Shaping a minibinder against Cse2/CasB

The target is Cse2, also called CasB, a subunit of the Cascade surveillance complex in bacterial type I-E CRISPR systems. The site is a mostly helical surface with adjoining loops, mixing charged, polar and nonpolar side chains.

Target sequence: MSVELPDFVALRARFESEAFSNGARAELRRLPDMESVALCPALYRLFPGQKPDDRHLRLAFLLPCCKHDAKAKSLGTQLAKAKVSEARVLQVARAHSPLDLIQLRRLLTHAEPAVNWAEFGKTLWYWGDRARRQLVEDYYLAQFPLAKGAQQ

The starting binder, a helical protein of 93 residues: SNIGAAFALHDELVGAWFALAASYPRESRNVDRALRRLAREGSAGARRRARELREARERNRLDVIRLGRELVEDYRILVRVGERDARRARARR

This is the structural model for those sequences.
């Protein structure tokens, strides 16, 4: 039996809600690394009654970084449009545990994108080489699009 | 194995950062020369381009400084995790 996916949009809404509190938001925002997430009380308020695993930890670590926008394009596409340097995108894609999500968090904090959490949540849930490759592909396809804008 | 690969990549990025920092004085002098040419031109367009060029140089300078700080922070993280992993390996005995 596979584990049900979280409702990532509802999770972001919970993070923003008054009931979650400013204190719990601040706890998540100041996490220094992935190793600290499991000891953060706010994690257990995000996932009440659940035994969190590494996938939940990844969600909690990145949850503070981005607002939700159901119409947002992929993260890679947005980074290209925002003119984030190739070097910074490739730095995230090449990073290894334990630095990979720290590098991603820094990129998001700098660029401050709005993301579609329905899609971004899945990216974090299945975080790995494929997700990193997809980030790079989306970035470069947006940076070097086909010349469709010249067509009517 | 992940921690070893992370240290190796970090060493590579530090080297790239030093190369970037070493090239900055030359690149900044190139910007100064371009700014002097734009000042001699004197047009409103030249003044606009000069502002953009100064702003771009300042953004680049701040990005280089930020990247350096992040590399220091990353090294500290890698050391901390490596020590924690070593402690956990001993404790399993």
């Amino acid at each position: 039996m596979s584990v049900e996916l979280p409702d990532f949009v509802a999770l972001r809404a919970r993070f923003e809600s008054e009931a979650f509190s400013n204190g719990a938001r601040a706890e998540l925002r100041r996490l220094p690394d992935m190793e600290s997430v499991a000891l953060c009380p706010a994690l257990y308020r995000l996932f009440p009654g659940q035994k969190p695993d590494d996938r939940h930890l990844r969600l909690a670590f990145l949850l503070p970084c981005c607002k939700h926008d159901a119409k947002a394009k992929s993260l890679g596409t947005q980074l290209a449009k925002a003119k984030v340097s190739e070097a910074r995108v490739l730095q995230v894609a090449r990073a290894h545990s334990p630095l990979d999500l720290i590098q991603l968090r820094r990129l998001l904090t700098h660029a401050e994108p709005a993301v579609n959490w329905a899609e971004f949540g899945k990216t974090l849930w299945y975080w790995g080489d494929r997700a990193r490759r997809q980030l790079v592909e989306d970035y470069y396809l947006a940076q070097f699009p086909l010349a469709k804008g010249a067509q009517q | 194995s992940n921690i070893g690969a992370a240290f190796a990549l970090h060493d590579e990025l530090v080297g790239a950062w030093f190369a970037l920092a070493a090239s900055y004085p030359r690149e900044s002098r190139n910007v100064d020369r371009a700014l002097r040419r734009l000042a001699r031109e004197g047009s409103a367009g030249a003044r606009r381009r000069a502002r953009e060029l100064r702003e771009a140089r300042e953004r680049n300078r701040l990005d280089v400084i930020r990247l350096g700080r992040e590399l220091v922070e990353d090294y500290r993280i890698l050391v901390r995790v490596g020590e924690r992993d070593a402690r956990r390996a001993r404790a399993r005995r």

All structures and outcomes here are computed predictions, and none comes from an experiment. Each step mutates the baseline, meaning the best binder so far, and is compared with it.

Q: Would ordering Ala6Ser with Arg66His give us a better binder?

A: No, an equivalent one is predicted, so the baseline stays. Serine, like alanine, only grazes target His96, Ser97 and Pro98, while position 66 goes from brushing target His110 to brushing target Arg88. Binder Arg84 gains a salt bridge to target Glu35, with no evident net benefit.

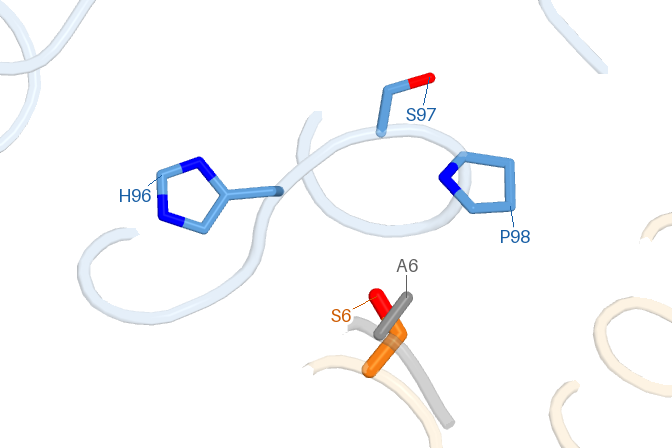
Ala6Ser beside target His96, Ser97 and Pro98, with the old side chain gray, the new one orange and target residues blue. In every panel, a dashed line is a polar contact in that particular model; the text follows the consensus of the predictions, so the two can differ.

Q: Is binding diminished in the variant with Leu13Gln and Leu20Tyr?

A: No, predicted binding is greatly enhanced, and this becomes the baseline. In the binder's first helix, Leu13 merely rests against target Gln91, whereas glutamine's amide hydrogen-bonds to that residue's backbone and to target Gln103. Leu20 has no lasting partner, but the longer tyrosine reaches target Ala87.

Elsewhere, binder Arg59 meets target Lys83, and binder Asp63 bonds with target Ser85 and Arg88. Binder Ala5 lets go of target His96, and binder Leu9 and Glu12 lose their hold on target Arg94. The trade appears worthwhile, though neither mutation can claim it alone.

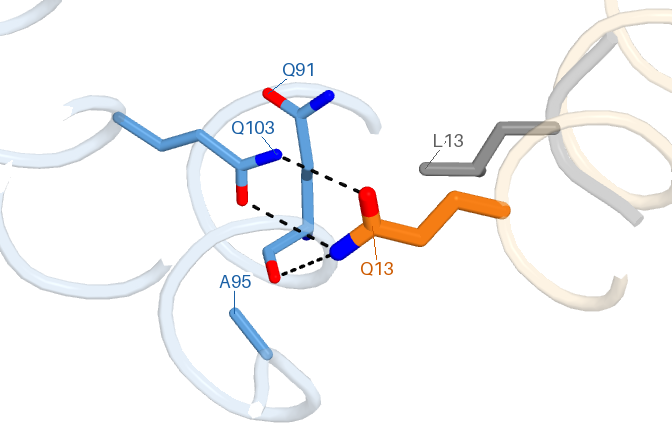
Leu13Gln with target Gln91, Ala95 and Gln103.

Q: Should Arg59Trp and Arg88Asn go into affinity maturation?

A: No, they severely undermine predicted binding. In the baseline's second helix, Arg59 leans on target Lys83, and the binder's own Arg88 pairs with target Glu35. The variant cannot be placed reliably, perhaps because of tryptophan's bulk or the lost charge pair.

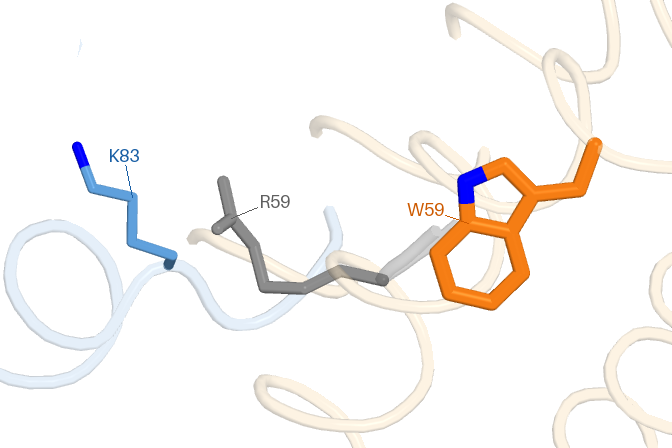
Arg59Trp near target Lys83, overlaid on the baseline pose.

Q: Would Leu71Met with Glu73Lys make a better binder?

A: No, a far worse one is predicted, with no convincing fit. Binder Leu71 and Glu73 only skim target Gln91 and Arg106 respectively, so contacts explain little, although lysine might repel that arginine.

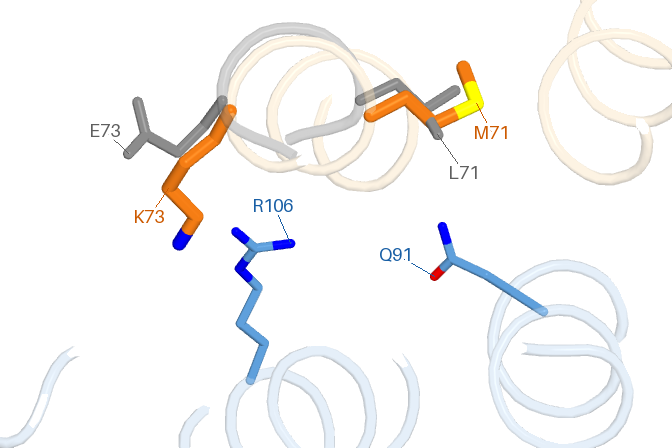
Leu71Met and Glu73Lys near target Gln91 and Arg106, overlaid on the baseline pose.

Q: Do Asn2Glu and Asp74Trp diminish binding?

A: Yes, sharply in the prediction, and the binder's placement becomes uncertain. Binder Asn2, in a loop, has no regular target partner. Asp74, on the second helix, lies against target Leu99, hydrogen-bonds to target Gln103 and forms a salt bridge with target Arg106. A bulky neutral ring probably cannot fill that role.

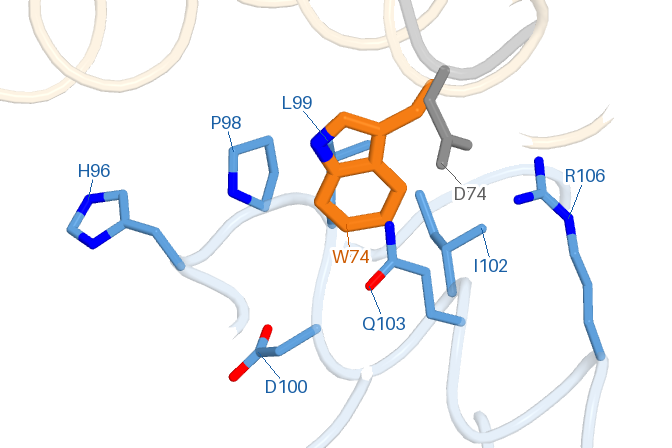
Asp74Trp near target Leu99, Gln103 and Arg106, overlaid on the baseline pose.

Q: Does Val81Tyr belong in affinity maturation?

A: It is optional, as predicted binding seems unaffected, and the baseline keeps valine. Valine hardly reaches target Pro98, while tyrosine settles against both it and target Glu35. Added contact need not improve a design.

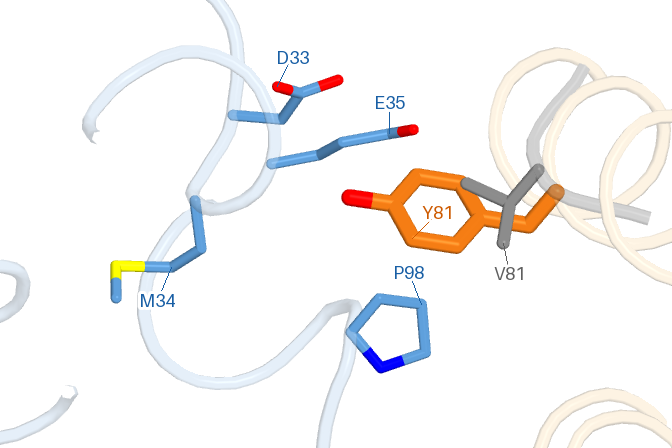
Val81Tyr with target Asp33, Met34, Glu35 and Pro98.

Q: Would ordering Leu71Val with Leu78Tyr improve on what we have?

A: No, we expect a far worse binder, and no dependable pose emerges. Binder Leu71 is marginal to the interface, but Leu78 nestles against target Pro98 and Leu99. That nonpolar patch may lack room for tyrosine, though valine could also weaken the binder's helix.

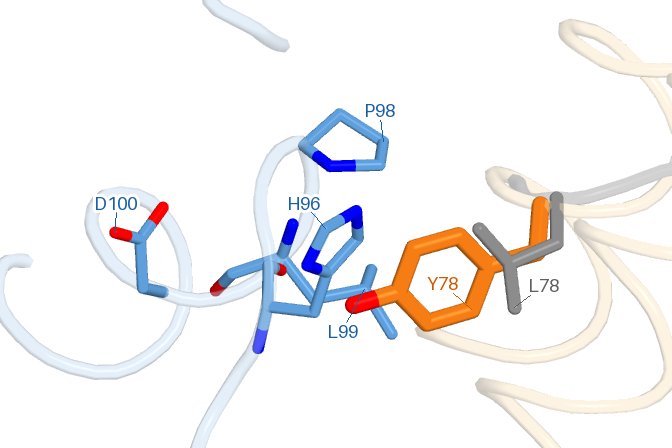
Leu78Tyr near target Pro98 and Leu99, overlaid on the baseline pose.

Q: Is binding diminished in the Glu70Asp variant?

A: No, it is predicted to be enhanced, and the mutation joins the baseline. On the second helix, glutamate forms a salt bridge with target Arg88 but only rests against target Arg106. Aspartate keeps those contacts and bridges to Arg106 too, suggesting that the shorter side chain positions its charge better.

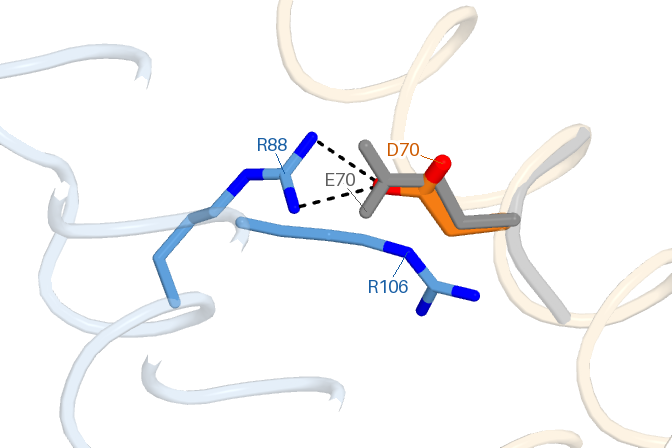
Glu70Asp with target Arg88 and Arg106.

Q: Should His10Arg and Arg88Lys go into the maturation round?

A: No, they badly undermine modelled binding and leave the pose unresolved. In the baseline, binder His10 lightly touches target Leu99, and binder Arg88 pairs with target Glu35. Lysine keeps the charge, so its shorter reach, or the new arginine beside a nonpolar residue, may be responsible.

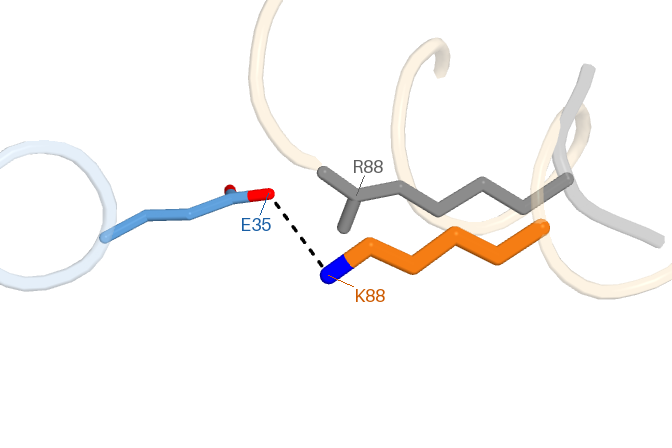
Binder Arg88Lys with target Glu35.

Q: Would Arg84Ala give us a better binder?

A: No, a much worse one is predicted. Arg84, late in the binder's second helix, forms salt bridges with target Asp33 and Glu35, while alanine holds on to nothing. As a lone mutation, it is good evidence that this acidic patch favors a long, positive partner.

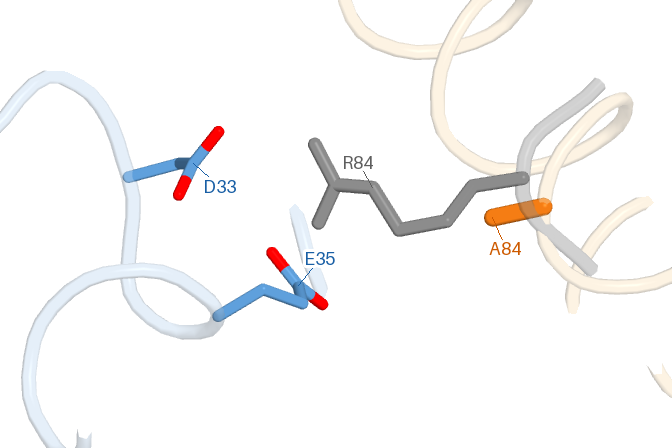
Arg84Ala with target Asp33 and Glu35.

Q: Is binding diminished by Leu9Ala with Arg84Leu?

A: Yes, computed binding falls steeply. Binder Leu9 lies against target Ala95 and His96, and alanine retains only His96. Leucine at 84 loses the acidic patch just as alanine does, suggesting that nonpolar bulk cannot replace the charge.

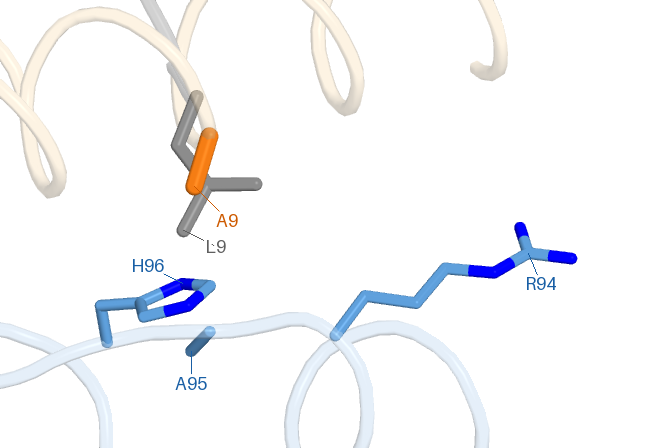
Leu9Ala with target Arg94, Ala95 and His96.

Q: Should we take Tyr20Thr and Leu78Phe into maturation?

A: No, predicted binding suffers heavily, with no trustworthy placement. Threonine may be too short to reach target Ala87 as Tyr20 does, and phenylalanine may fit target Pro98 and Leu99 less well than leucine. We cannot separate these effects.

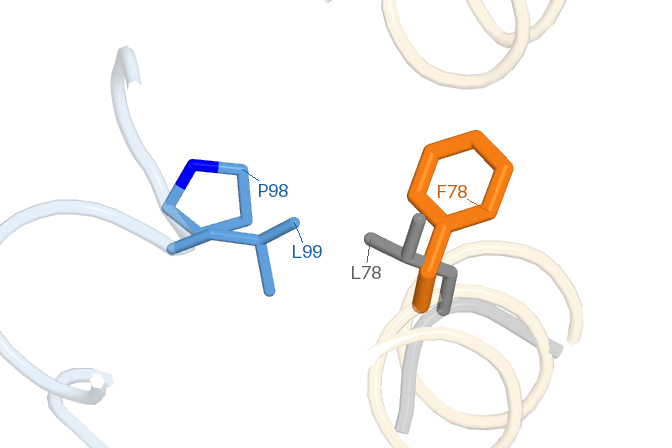
Leu78Phe with target Pro98 and Leu99.

Q: Would ordering Glu73Trp with Asp74Met get us a better binder?

A: No, a far poorer one is predicted, and its pose is uncertain. Binder Glu73 only brushes target Arg106, so the likelier cause is losing Asp74, whose polar bonds to target Gln103 and Arg106 methionine is ill equipped to replace.

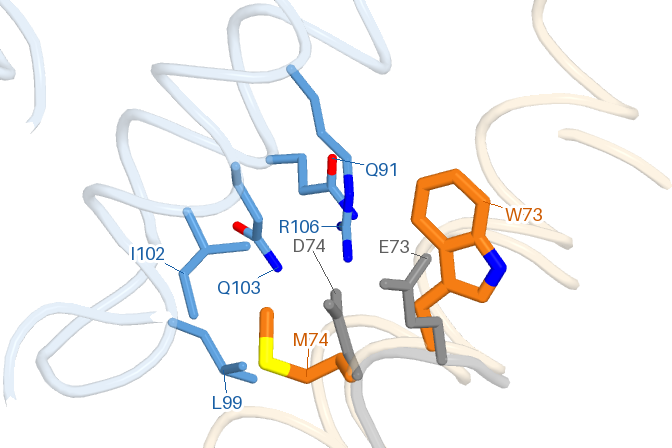
Glu73Trp and Asp74Met near target Leu99, Gln103 and Arg106, overlaid on the baseline pose.

Q: Do Leu67Asp and Arg84Ala diminish binding?

A: Yes, predicted binding drops greatly. Binder position 67 trades packing against target Arg88 for a salt bridge, but Ala84 again abandons the acidic patch. Binder Gln13 loses its hydrogen bonds, binder Arg66 nears the like-charged target Arg88, and contacts shuffle around target Arg94 and His96. Since Arg84Ala is very costly alone, the effect of Leu67Asp remains unclear.

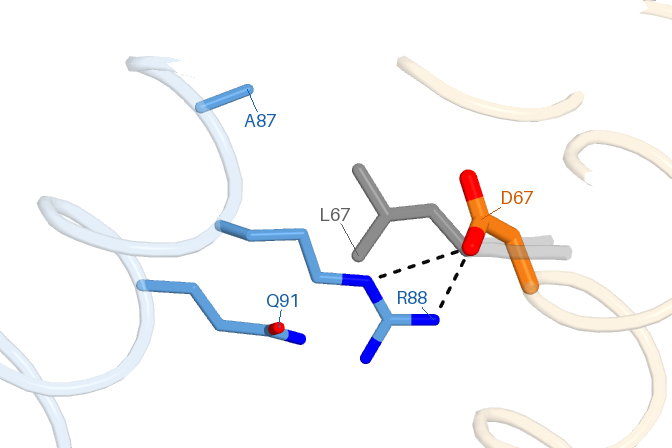
Leu67Asp with target Ala87, Arg88 and Gln91.

Q: Should Asp74Tyr go into affinity maturation?

A: No, it strongly undermines predicted binding, and the variant finds no reliable position. Here position 74 changes alone. Tyrosine removes the charge facing target Arg106 and probably crowds target Leu99 and Gln103.

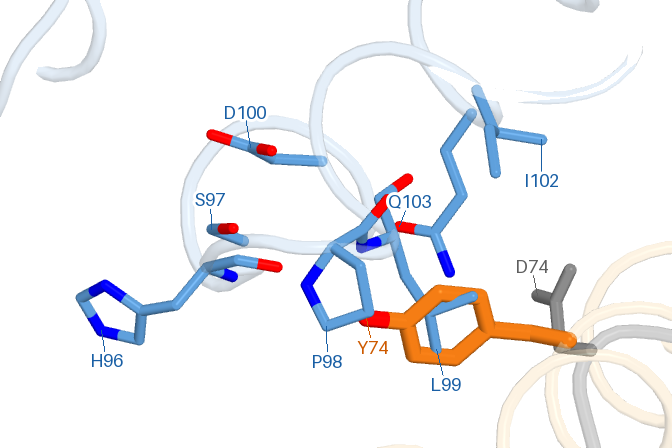
Asp74Tyr near target Leu99, Ile102 and Gln103, overlaid on the baseline pose.

Q: Would Leu9Asn with Arg66Asp make a better binder?

A: Yes, a better one is predicted, and both enter the baseline. Asparagine keeps leucine's packing against target Ala95 and His96 and adds hydrogen bonds to the backbone of target Arg94 and His96. Binder Arg66 only skirts target Arg88 and His110, whereas aspartate forms a salt bridge with that arginine. Binder Asp70 gives up its own bridge there, while binder Asp63 and Leu67 gain packing against target Arg88 and Ala87 respectively. Either mutation, or both, could supply the gain.

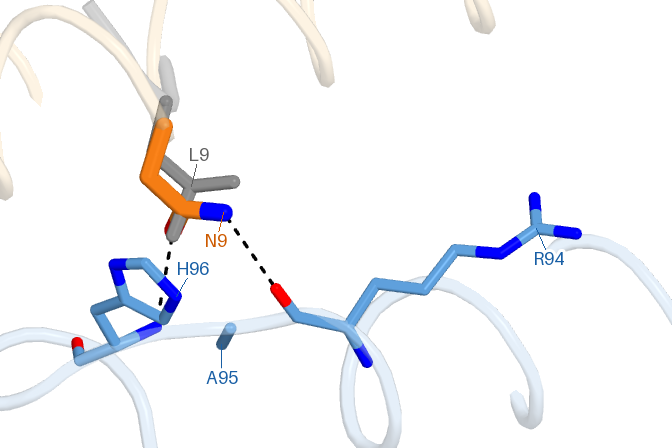
Leu9Asn with target Arg94, Ala95 and His96.

Q: Is binding diminished with Asp74Ser and Arg88Phe?

A: Yes, by a wide predicted margin. Serine loses aspartate's bonds to target Gln103 and Arg106 and scarcely reaches target Leu99, while phenylalanine forfeits the salt bridge to target Glu35. The binder's first helix picks up some packing, but its Asn9 loses the hydrogen bond to target Arg94.

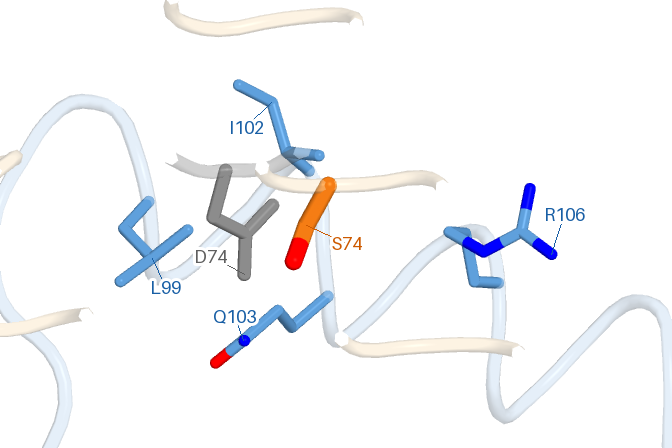
Asp74Ser with target Leu99, Ile102, Gln103 and Arg106.

The best design overall carries Leu9Asn, Leu13Gln, Leu20Tyr, Arg66Asp and Glu70Asp. It is predicted to bind far better than the start, with a confidently modelled interface.

Its sequence: SNIGAAFANHDEQVGAWFAYAASYPRESRNVDRALRRLAREGSAGARRRARELREARERNRLDVIDLGRDLVEDYRILVRVGERDARRARARR

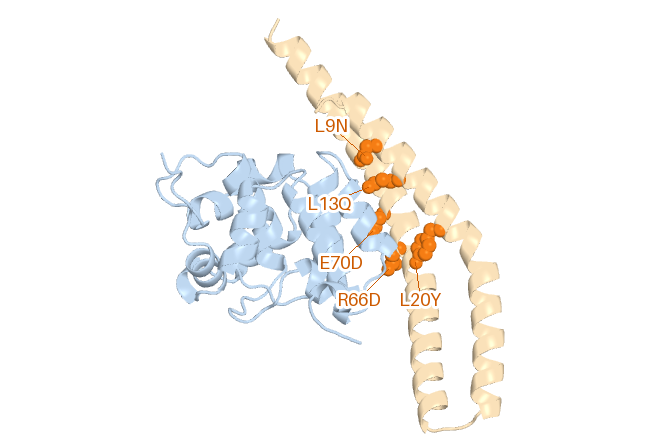
The final complex, with the target pale blue, the binder pale orange and side chains that differ from the start as orange spheres.

For this target, the predictions favor a second helix with matching charges: aspartates at 63, 66, 70 and 74 facing target Arg88 and Arg106, and arginines at 84 and 88 facing target Glu35. Single mutations support Asp70, Asp74 and Arg84 most directly. Between these groups, aliphatic Ile77 and Leu78 cover the target patch of Pro98, Leu99 and Ile102. On the first helix, the predictions favor amides at 9 and 13 that bond to the target's backbone, and tyrosine at 20 against target Ala87, though each arrives with a companion mutation.

They argue against neutral replacements for binder Asp74 or Arg84 and, less certainly, against aromatic rings at 78 or replacing binder Arg88. Extra bulk at 81 brings no predicted gain.